Fitting a minibinder to the loop and strands of a methyltransferase

The surface covered here belongs to an S-adenosylmethionine-dependent methyltransferase from Bacillales. It takes in the end of a helix, the loop that follows it and a neighbouring patch of strands, with greasy side chains lying among charged ones. A 70-residue minibinder lays two helices across it. All the structures and outcomes below come from computer models, and none has been checked in the lab.

Target sequence: MNPKLQKKINNLENIGRFPAEELLELLPIKKTDNVLDLGAGTGYISMSIAERVNTVYALDNDKDVLEYLETQAKERGITNITSVVGDFREIPLDNQLLDIAIASISLHEVKPLATALKEINRILKDRGLFLCIELEKSETSTGPRVSSKDMEVEMLDAGFTIVNKIYPSTQIANQSVYIILAQK

Starting binder sequence: SEAERERNRRAILELQQEALRYYRRSPDGEVRDFAYEIWDFALEQGQRSPDLAAVVAELERLIRRLEALA

The two are predicted to dock like this:
């Protein structure tokens, strides 16, 4: 593995994460579900949920990171993760393929956000669920953030309805988290 | 009234979360399937129904039936 890729893998594995155990408490994941992990990175969410679903589609724009994810999944005997190299604004998946899409701290840099949300809506089945987890925008934010209010408006404009909004006590890097569960 | 509508919407969300707790705790089978149906009913009717108080009453009845099955 080249040093640049190794550094990226190390950074992705050390970045703050919303716990997969808490994620699993937020929606009824079924063994028959096809699930998209938007911004899969090294596969924390993908590998955490794989045993509970039919197929996980692990989407990332970095094919080398996805190859690392595939190696890790193989070492763990996980066979139902499908890597997808792509941009959130033009996702290479068929209309109405997915039961669930999950974006955990992966939408905050997407521009335009509206285009990515329309793509997520397109690839979800009717009544499909979208779980969005992000850091709340604050005075002390050190990078791009989308406030919970703005994300809600953008989701409505993209054709979602809002099922629930959750503000957990869990913080990531001393920043507040918001969670929006939406439905197509 | 708007206040009553908001109270009912919140009640629907709470009952939906109760169904989800049964779903998570239950092994594959009749109880788990029924819990999912209740969760899904809450989702659909909470979005579409003109009478949220009736939805709350129905969800309360369905949760009691779920409890009896568990």
């Amino acid at each position: 593995m080249n040093p640049k890729l190794q550094k990226k893998i190390n950074n992705l594995e050390n970045i703050g994460r919303f716990p997969a155990e808490e994620l699993l408490e937020l929606l009824p994941i079924k063994k028959t579900d096809n699930v998209l992990d938007l911004g899969a990175g090294t596969g924390y969410i993908s590998m955490s949920i794989a045993e509970r679903v039919n197929t996980v589609y692990a989407l990332d724009n970095d094919k080398d990171v996805l190859e690392y994810l595939e190696t890790q999944a193989k070492e763990r005997g996980i066979t139902n993760i499908t890597s997808v190299v792509g941009d959130f604004r033009e996702i290479p998946l068929d209309n109405q393929l997915l039961d669930i899409a999950i974006a955990s701290i992966s939408l905050h840099e997407v521009k335009p956000l509206a285009t990515a949300l329309k793509e997520i809506n397109r690839i979800l089945k009717d009544r499909g669920l979208f779980l969005c987890i992000e850091l709340e925008k604050s005075e002390t934010s050190t990078g791009p953030r989308v406030s919970s209010k703005d994300m809600e408006v953008e989701m409505l404009d993209a054709g979602f309805t809002i099922v629930n909004k959750i503000y957990p006590s869990t913080q990531i890097a001393n920043q507040s988290v918001y969670i929006i569960l939406a439905q197509k | 009234s708007e206040a009553e509508r908001e109270r009912n919407r919140r009640a629907i969300l709470e009952l939906q979360q109760e169904a989800l707790r049964y779903y998570r705790r239950s092994p594959d089978g009749e109880v788990r399937d029924f819990a999912y149906e209740i969760w899904d009913f809450a989702l659909e009717q909470g979005q579409r129904s003109p009478d949220l108080a009736a939805v709350v009453a129905e969800l309360e009845r369905l949760i009691r039936r779920l409890e009896a099955l568990a």

At the start, the binder's first helix sets Leu20, Tyr23 and Arg24 against the target's stretch from Glu25 to Ile29. Its second helix brings Tyr36 and Trp39 to the target's Pro28, then crosses the strands with Asp40, Leu43 and Gln47. Each trial alters the best design so far, called the current lead, and is compared with it. A swap carries forward only when its design takes the lead.

The first trial, Tyr36→Asp, ranks far worse. The binder's tyrosine rests on the target's Pro28 and Lys30 and hydrogen-bonds to that lysine, whereas the aspartate variant has no reliable predicted placement. An acid near a lysine looks attractive, but aspartate is probably too short to cover the proline.

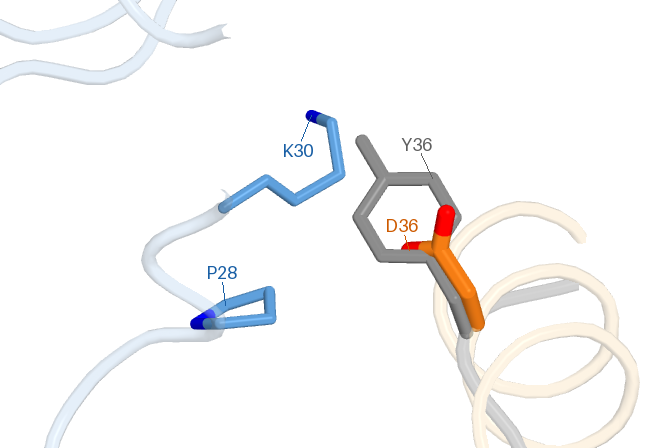
Tyr36→Asp laid onto the earlier design's pose near Pro28 and Lys30, with the old side chain gray, the new one orange and target residues blue. In every panel, a dashed line is a polar contact in that particular model; some don't hold up in repeat predictions, and the text doesn't count them.

Arg24→Pro with Glu44→His also ranks far worse. Arg24 lies against the target's Glu25 and hydrogen-bonds to its backbone, while Glu44 only grazes the target's Arg127. The changed binder finds no convincing position. Proline disrupts helices, which makes it the likelier culprit, though the pair cannot be separated.

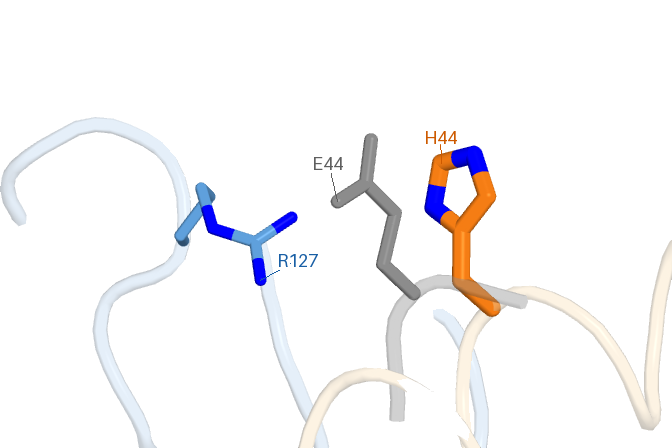
Glu44→His beside the target's Arg127.

With Leu43→Asp, the design ranks far worse. The leucine nestles against the target's Val163 and Gln183, and with aspartate there the model cannot settle on a complex. Pressing a charge against valine likely costs water contacts that nothing repays.

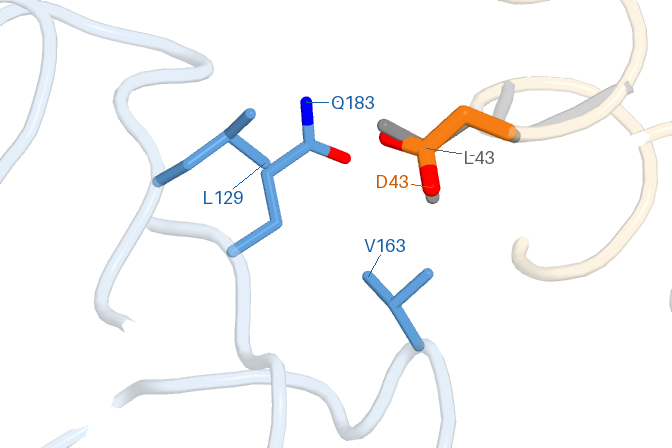
Leu43→Asp laid onto the earlier pose, with the target's Leu129, Val163 and Gln183.

Next come Arg32→Gln and Leu43→Glu, which together rank far worse. Arg32 only brushes the target's Ile29, while Leu43 again gives up its place on Val163 to an acid, and the docking is uncertain. The echo of the aspartate result points toward position 43, without clearing the other swap.

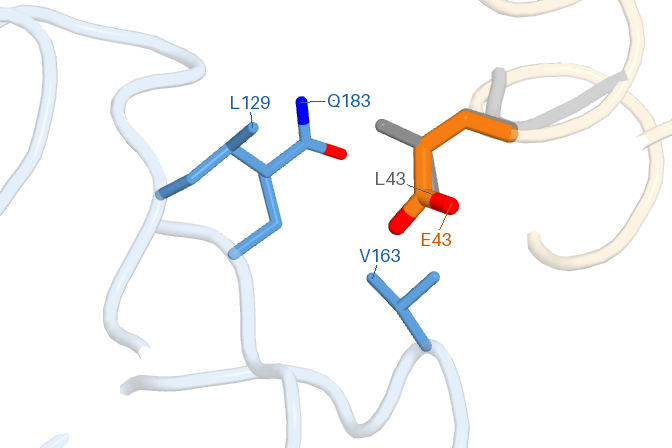
Leu43→Glu laid onto the earlier pose, with the target's Leu129, Val163 and Gln183.

Tyr36→Trp yields a design that ranks far worse, with no dependable fit. Tryptophan is still aromatic, but its wider ring may not suit the spot tyrosine occupies on the target's Pro28 and Lys30.

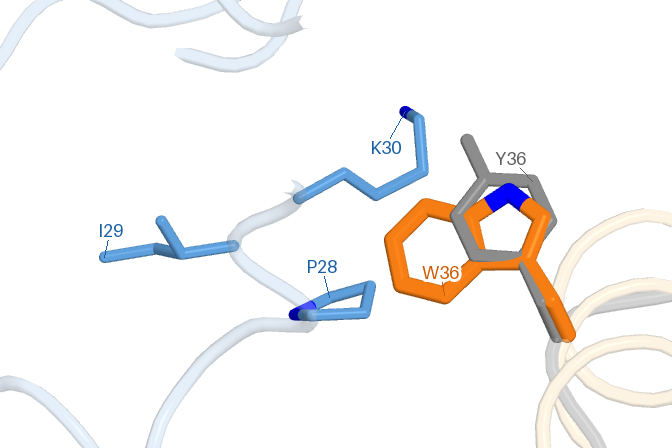
Tyr36→Trp laid onto the earlier pose, with the target's Pro28, Ile29 and Lys30.

After Asp40→Gly, the ranking is far worse. The aspartate forms a salt bridge with the target's Arg127, and the glycine variant cannot be placed with confidence. Glycine both removes the charge and tends to loosen a helix, so either effect could be responsible.

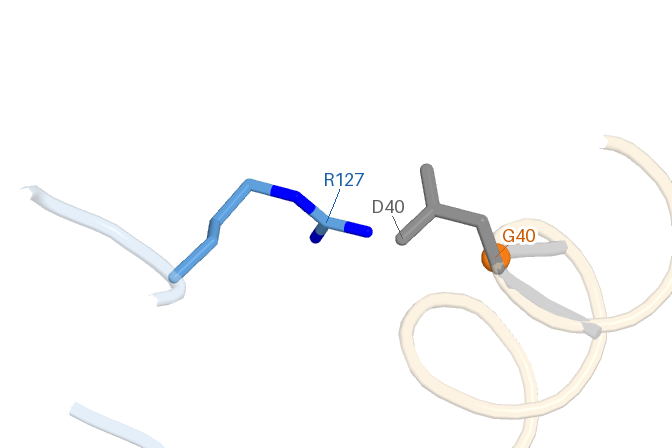
Asp40→Gly laid onto the earlier pose, opposite the target's Arg127.

Leu13→Phe ranks far worse too. The leucine makes only glancing contact with the target's Val163 and Asn164, yet the variant has no clear docking position. The ring may be too bulky, but such light contacts do not explain the size of the drop.

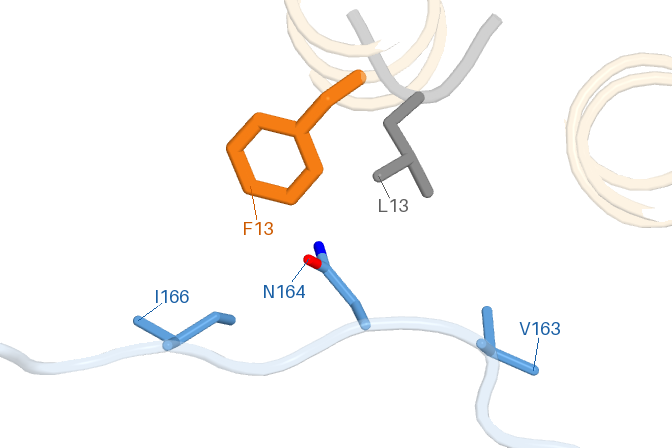
Leu13→Phe near the target's Val163, Asn164 and Ile166.

Combining Gln16→Gly and Tyr36→Glu gives a far worse ranking. Gln16 hardly reaches the target's Val163, while Tyr36 covers Pro28 and Lys30, and the new complex is poorly defined. A glycine in the first helix and another acid at position 36 are both plausible causes.

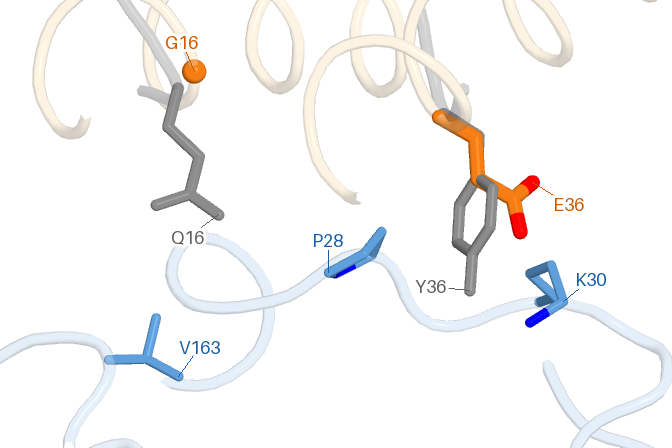
Tyr36→Glu and Gln16→Gly laid onto the earlier pose, with the target's Pro28, Lys30 and Val163.

Tyr23→Phe ranks better and becomes the current lead. The tyrosine sits on the target's Pro28 and Ile29 and hydrogen-bonds to the Ile29 backbone. Phenylalanine gives up that bond, keeps the packing and also reaches Lys30. Without the hydroxyl, the ring apparently settles more fully against the loop.

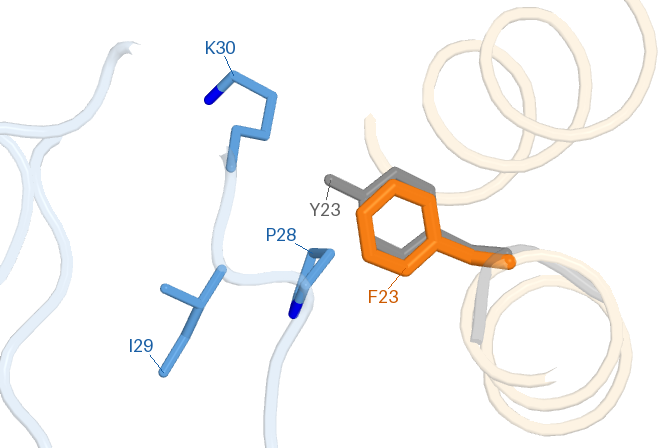
Tyr23→Phe at the target's Pro28, Ile29 and Lys30.

Arg24→Asn, made on the Phe23 design, ranks better and is carried forward. In that design the arginine only leans on the target's Glu25, whereas asparagine hydrogen-bonds to its backbone. A short amide may hold that bond more readily than a long, flexible side chain.

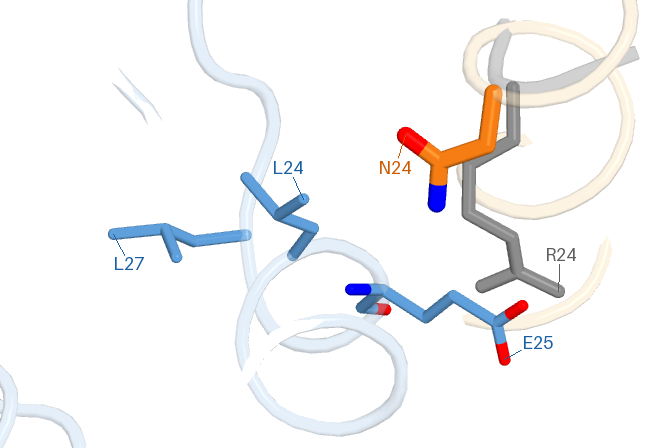
Arg24→Asn beside the target's Leu24, Glu25 and Leu27.

Pairing Leu20→Ile with Phe23→Tyr ranks far worse. Isoleucine keeps the leucine's contacts with the target's Leu26, Leu27 and Pro28 and adds Glu25, and the binder's Asn24 gains a bond to the backbone of the target's Leu24. The restored tyrosine, however, touches only Pro28. Losing Ile29 and Lys30 may outweigh those gains, although either swap could contribute.

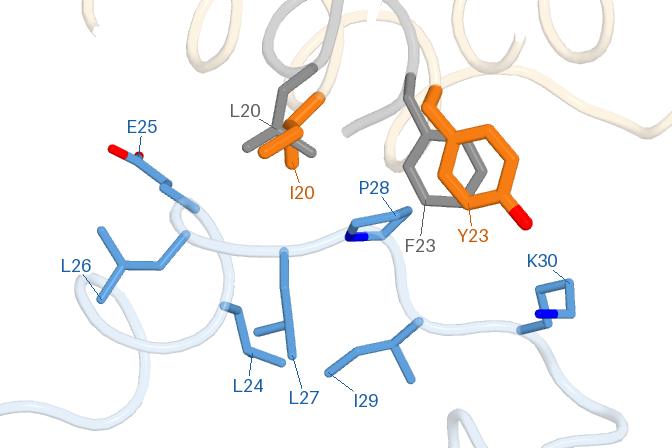
Leu20→Ile and Phe23→Tyr along the target's stretch from Leu24 to Lys30.

The design with Phe23→Leu and Trp39→Tyr ranks worse. Both smaller side chains stay on the target's Pro28, but position 23 lets go of Ile29 and Lys30, and position 39 of Leu129. The large rings seem useful for reaching beyond the proline.

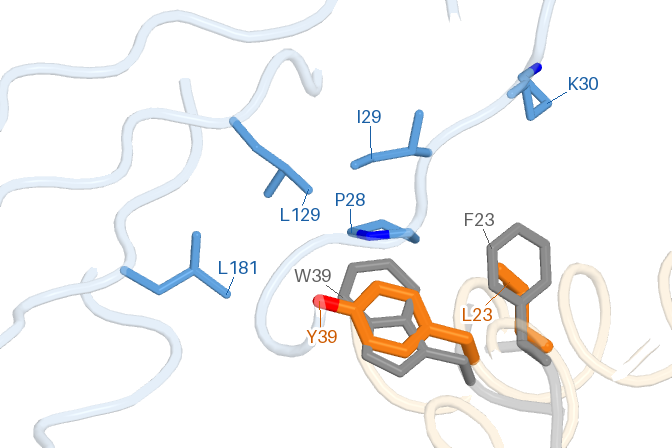
Trp39→Tyr and Phe23→Leu, with the target's Pro28, Ile29, Lys30, Leu129 and Leu181.

Asn24→Ala together with Asp40→Gln ranks worse. The backbone bond to the target's Glu25 and the salt bridge to its Arg127 both disappear, and neither new residue keeps a lasting contact. Both replacements suit helices, so the missing polar contacts are the likelier cause, in unknown shares.

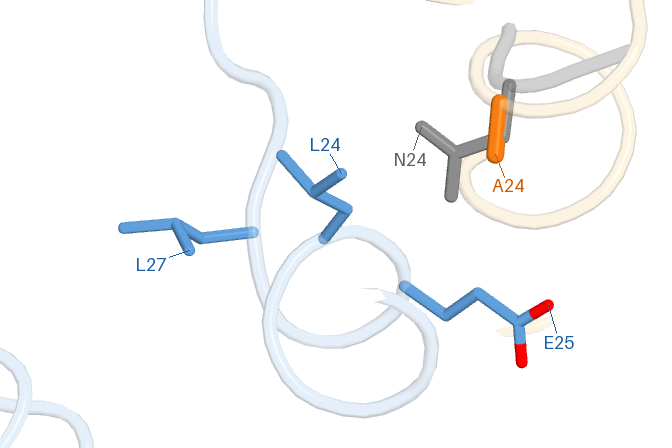
Asn24→Ala beside the target's Leu24, Glu25 and Leu27.

For Leu20→Asp, the result is a far worse ranking. The leucine tucks against the target's Leu26, Leu27 and Pro28, while the aspartate variant has no trustworthy placement. This nonpolar patch probably offers a carboxylate little in return for shedding its water.

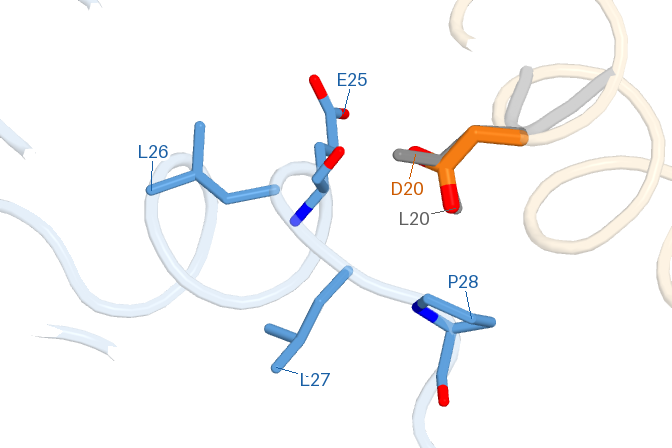
Leu20→Asp laid onto the earlier pose, with the target's Glu25, Leu26, Leu27 and Pro28.

On its own, Leu20→Ile ranks worse. As before, it keeps the leucine's partners and adds the target's Glu25, while Asn24 bonds to the backbone of the target's Leu24. The contacts do not account for the decline, though isoleucine's branch near the backbone may fit the helix less well. The steeper fall alongside Phe23→Tyr suggests that the tyrosine adds a cost of its own.

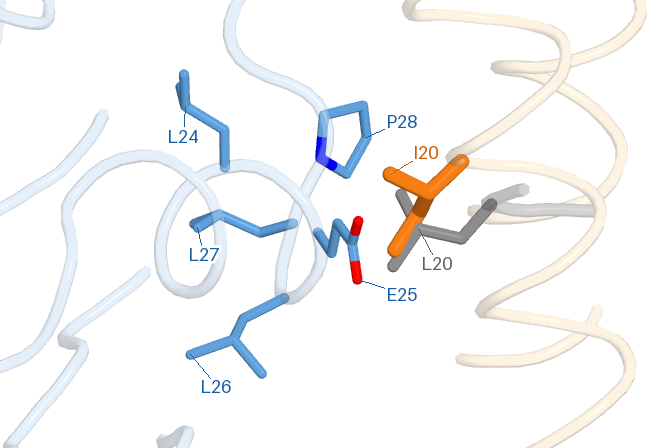
Leu20→Ile against the target's stretch from Leu24 to Pro28.

Phe23→Leu alone ranks far worse. Leucine holds the target's Pro28 but loses Ile29 and Lys30, and the binder's Leu20 slips off the target's Leu27. Being greasy is apparently not enough here. Why the same swap fares less badly with Trp39→Tyr is unclear from the contacts.

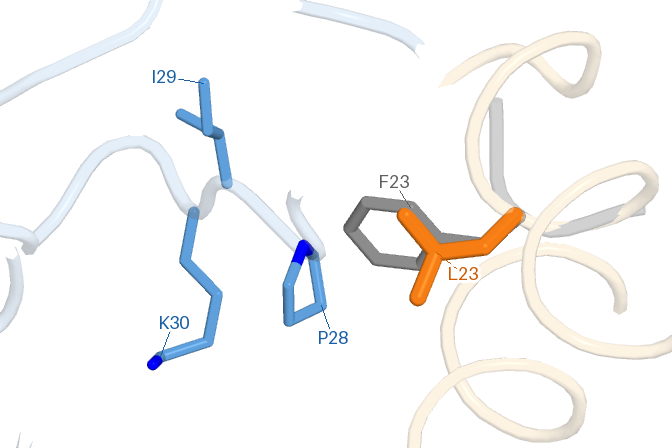
Phe23→Leu at the target's Pro28, Ile29 and Lys30.

Tyr36→Lys with Leu43→Val ranks better, and both swaps join the current lead. Lysine keeps the tyrosine's packing on the target's Pro28 and Lys30, presumably through its long carbon chain, despite bringing two positive charges close. Valine stays on the target's Val163 but leaves Gln183. Elsewhere, the binder's Gln17 gains a hydrogen bond to Asn164, its Asn24 packs against Glu25 and its Trp39 reaches Val163, while Asp40 loses the salt bridge to Arg127. The binder may be seating itself a little differently, and neither swap can claim the gain alone.

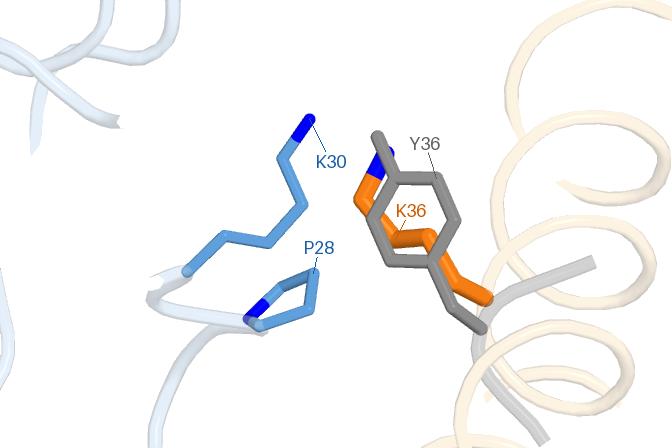
Tyr36→Lys at the target's Pro28 and Lys30.

Phe23→Met plus Arg48→Tyr ranks far worse. Methionine retains only the target's Pro28. Tyrosine removes a positive charge near the target's Arg127 but merely skims Thr161. The binder's Gln16 gains a bond to the Val163 backbone and its Arg25 a salt bridge to the target's Glu25. Meanwhile Asn24 stops packing on Glu25, Arg32 loses a bond to the Ile29 backbone and Lys36 leaves Pro28. A looser hold on the loop would match the other replacements of Phe23, though the two swaps are not separated.

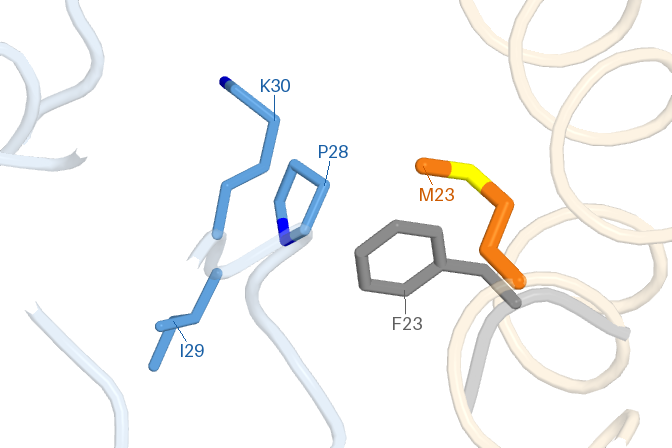
Phe23→Met at the target's Pro28, Ile29 and Lys30.

The best design overall carries Tyr23→Phe, Arg24→Asn, Tyr36→Lys and Leu43→Val. It ranks far better than the start, and its interface is predicted with confidence.

Final binder sequence: SEAERERNRRAILELQQEALRYFNRSPDGEVRDFAKEIWDFAVEQGQRSPDLAAVVAELERLIRRLEALA

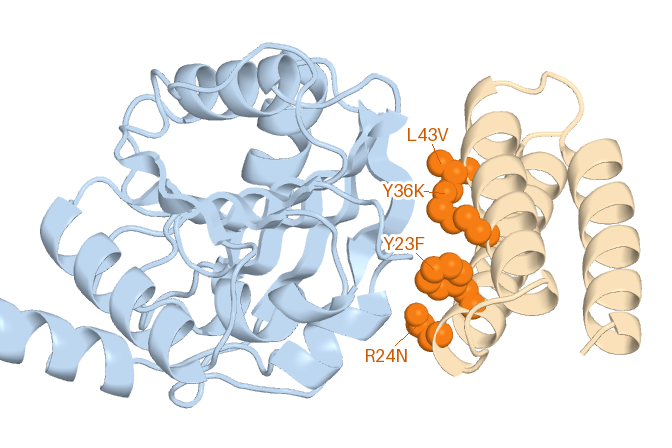
The whole final complex, with the target pale blue, the binder pale orange and the side chains that differ from the start as orange spheres.

The predictions favor a binder that surrounds the target's Pro28 with nonpolar packing. That means leucine at binder position 20 against Leu26 and Leu27, phenylalanine at 23 reaching Ile29 and Lys30, and tryptophan at 39 spanning from the proline to Leu129, Val163 and Leu181. Position 36 needs to cover Pro28 and Lys30, and position 43 suits a nonpolar side chain on Val163. Lysine and valine rank best there, as a pair.

Around this core, the models favor asparagine at 24, bonded to the target's Glu25 backbone. The final binder also links Gln17 to Asn164, Arg32 to the Ile29 backbone and Gln47 to the Ile162 backbone. Its Glu44 pairs with Arg127, so that salt bridge need not come from position 40. The predictions argue against acids at 20, 36 and 43, extra bulk at 13 and 36, isoleucine at 20, any tested substitute for Phe23, and glycine or proline within the contacting helices.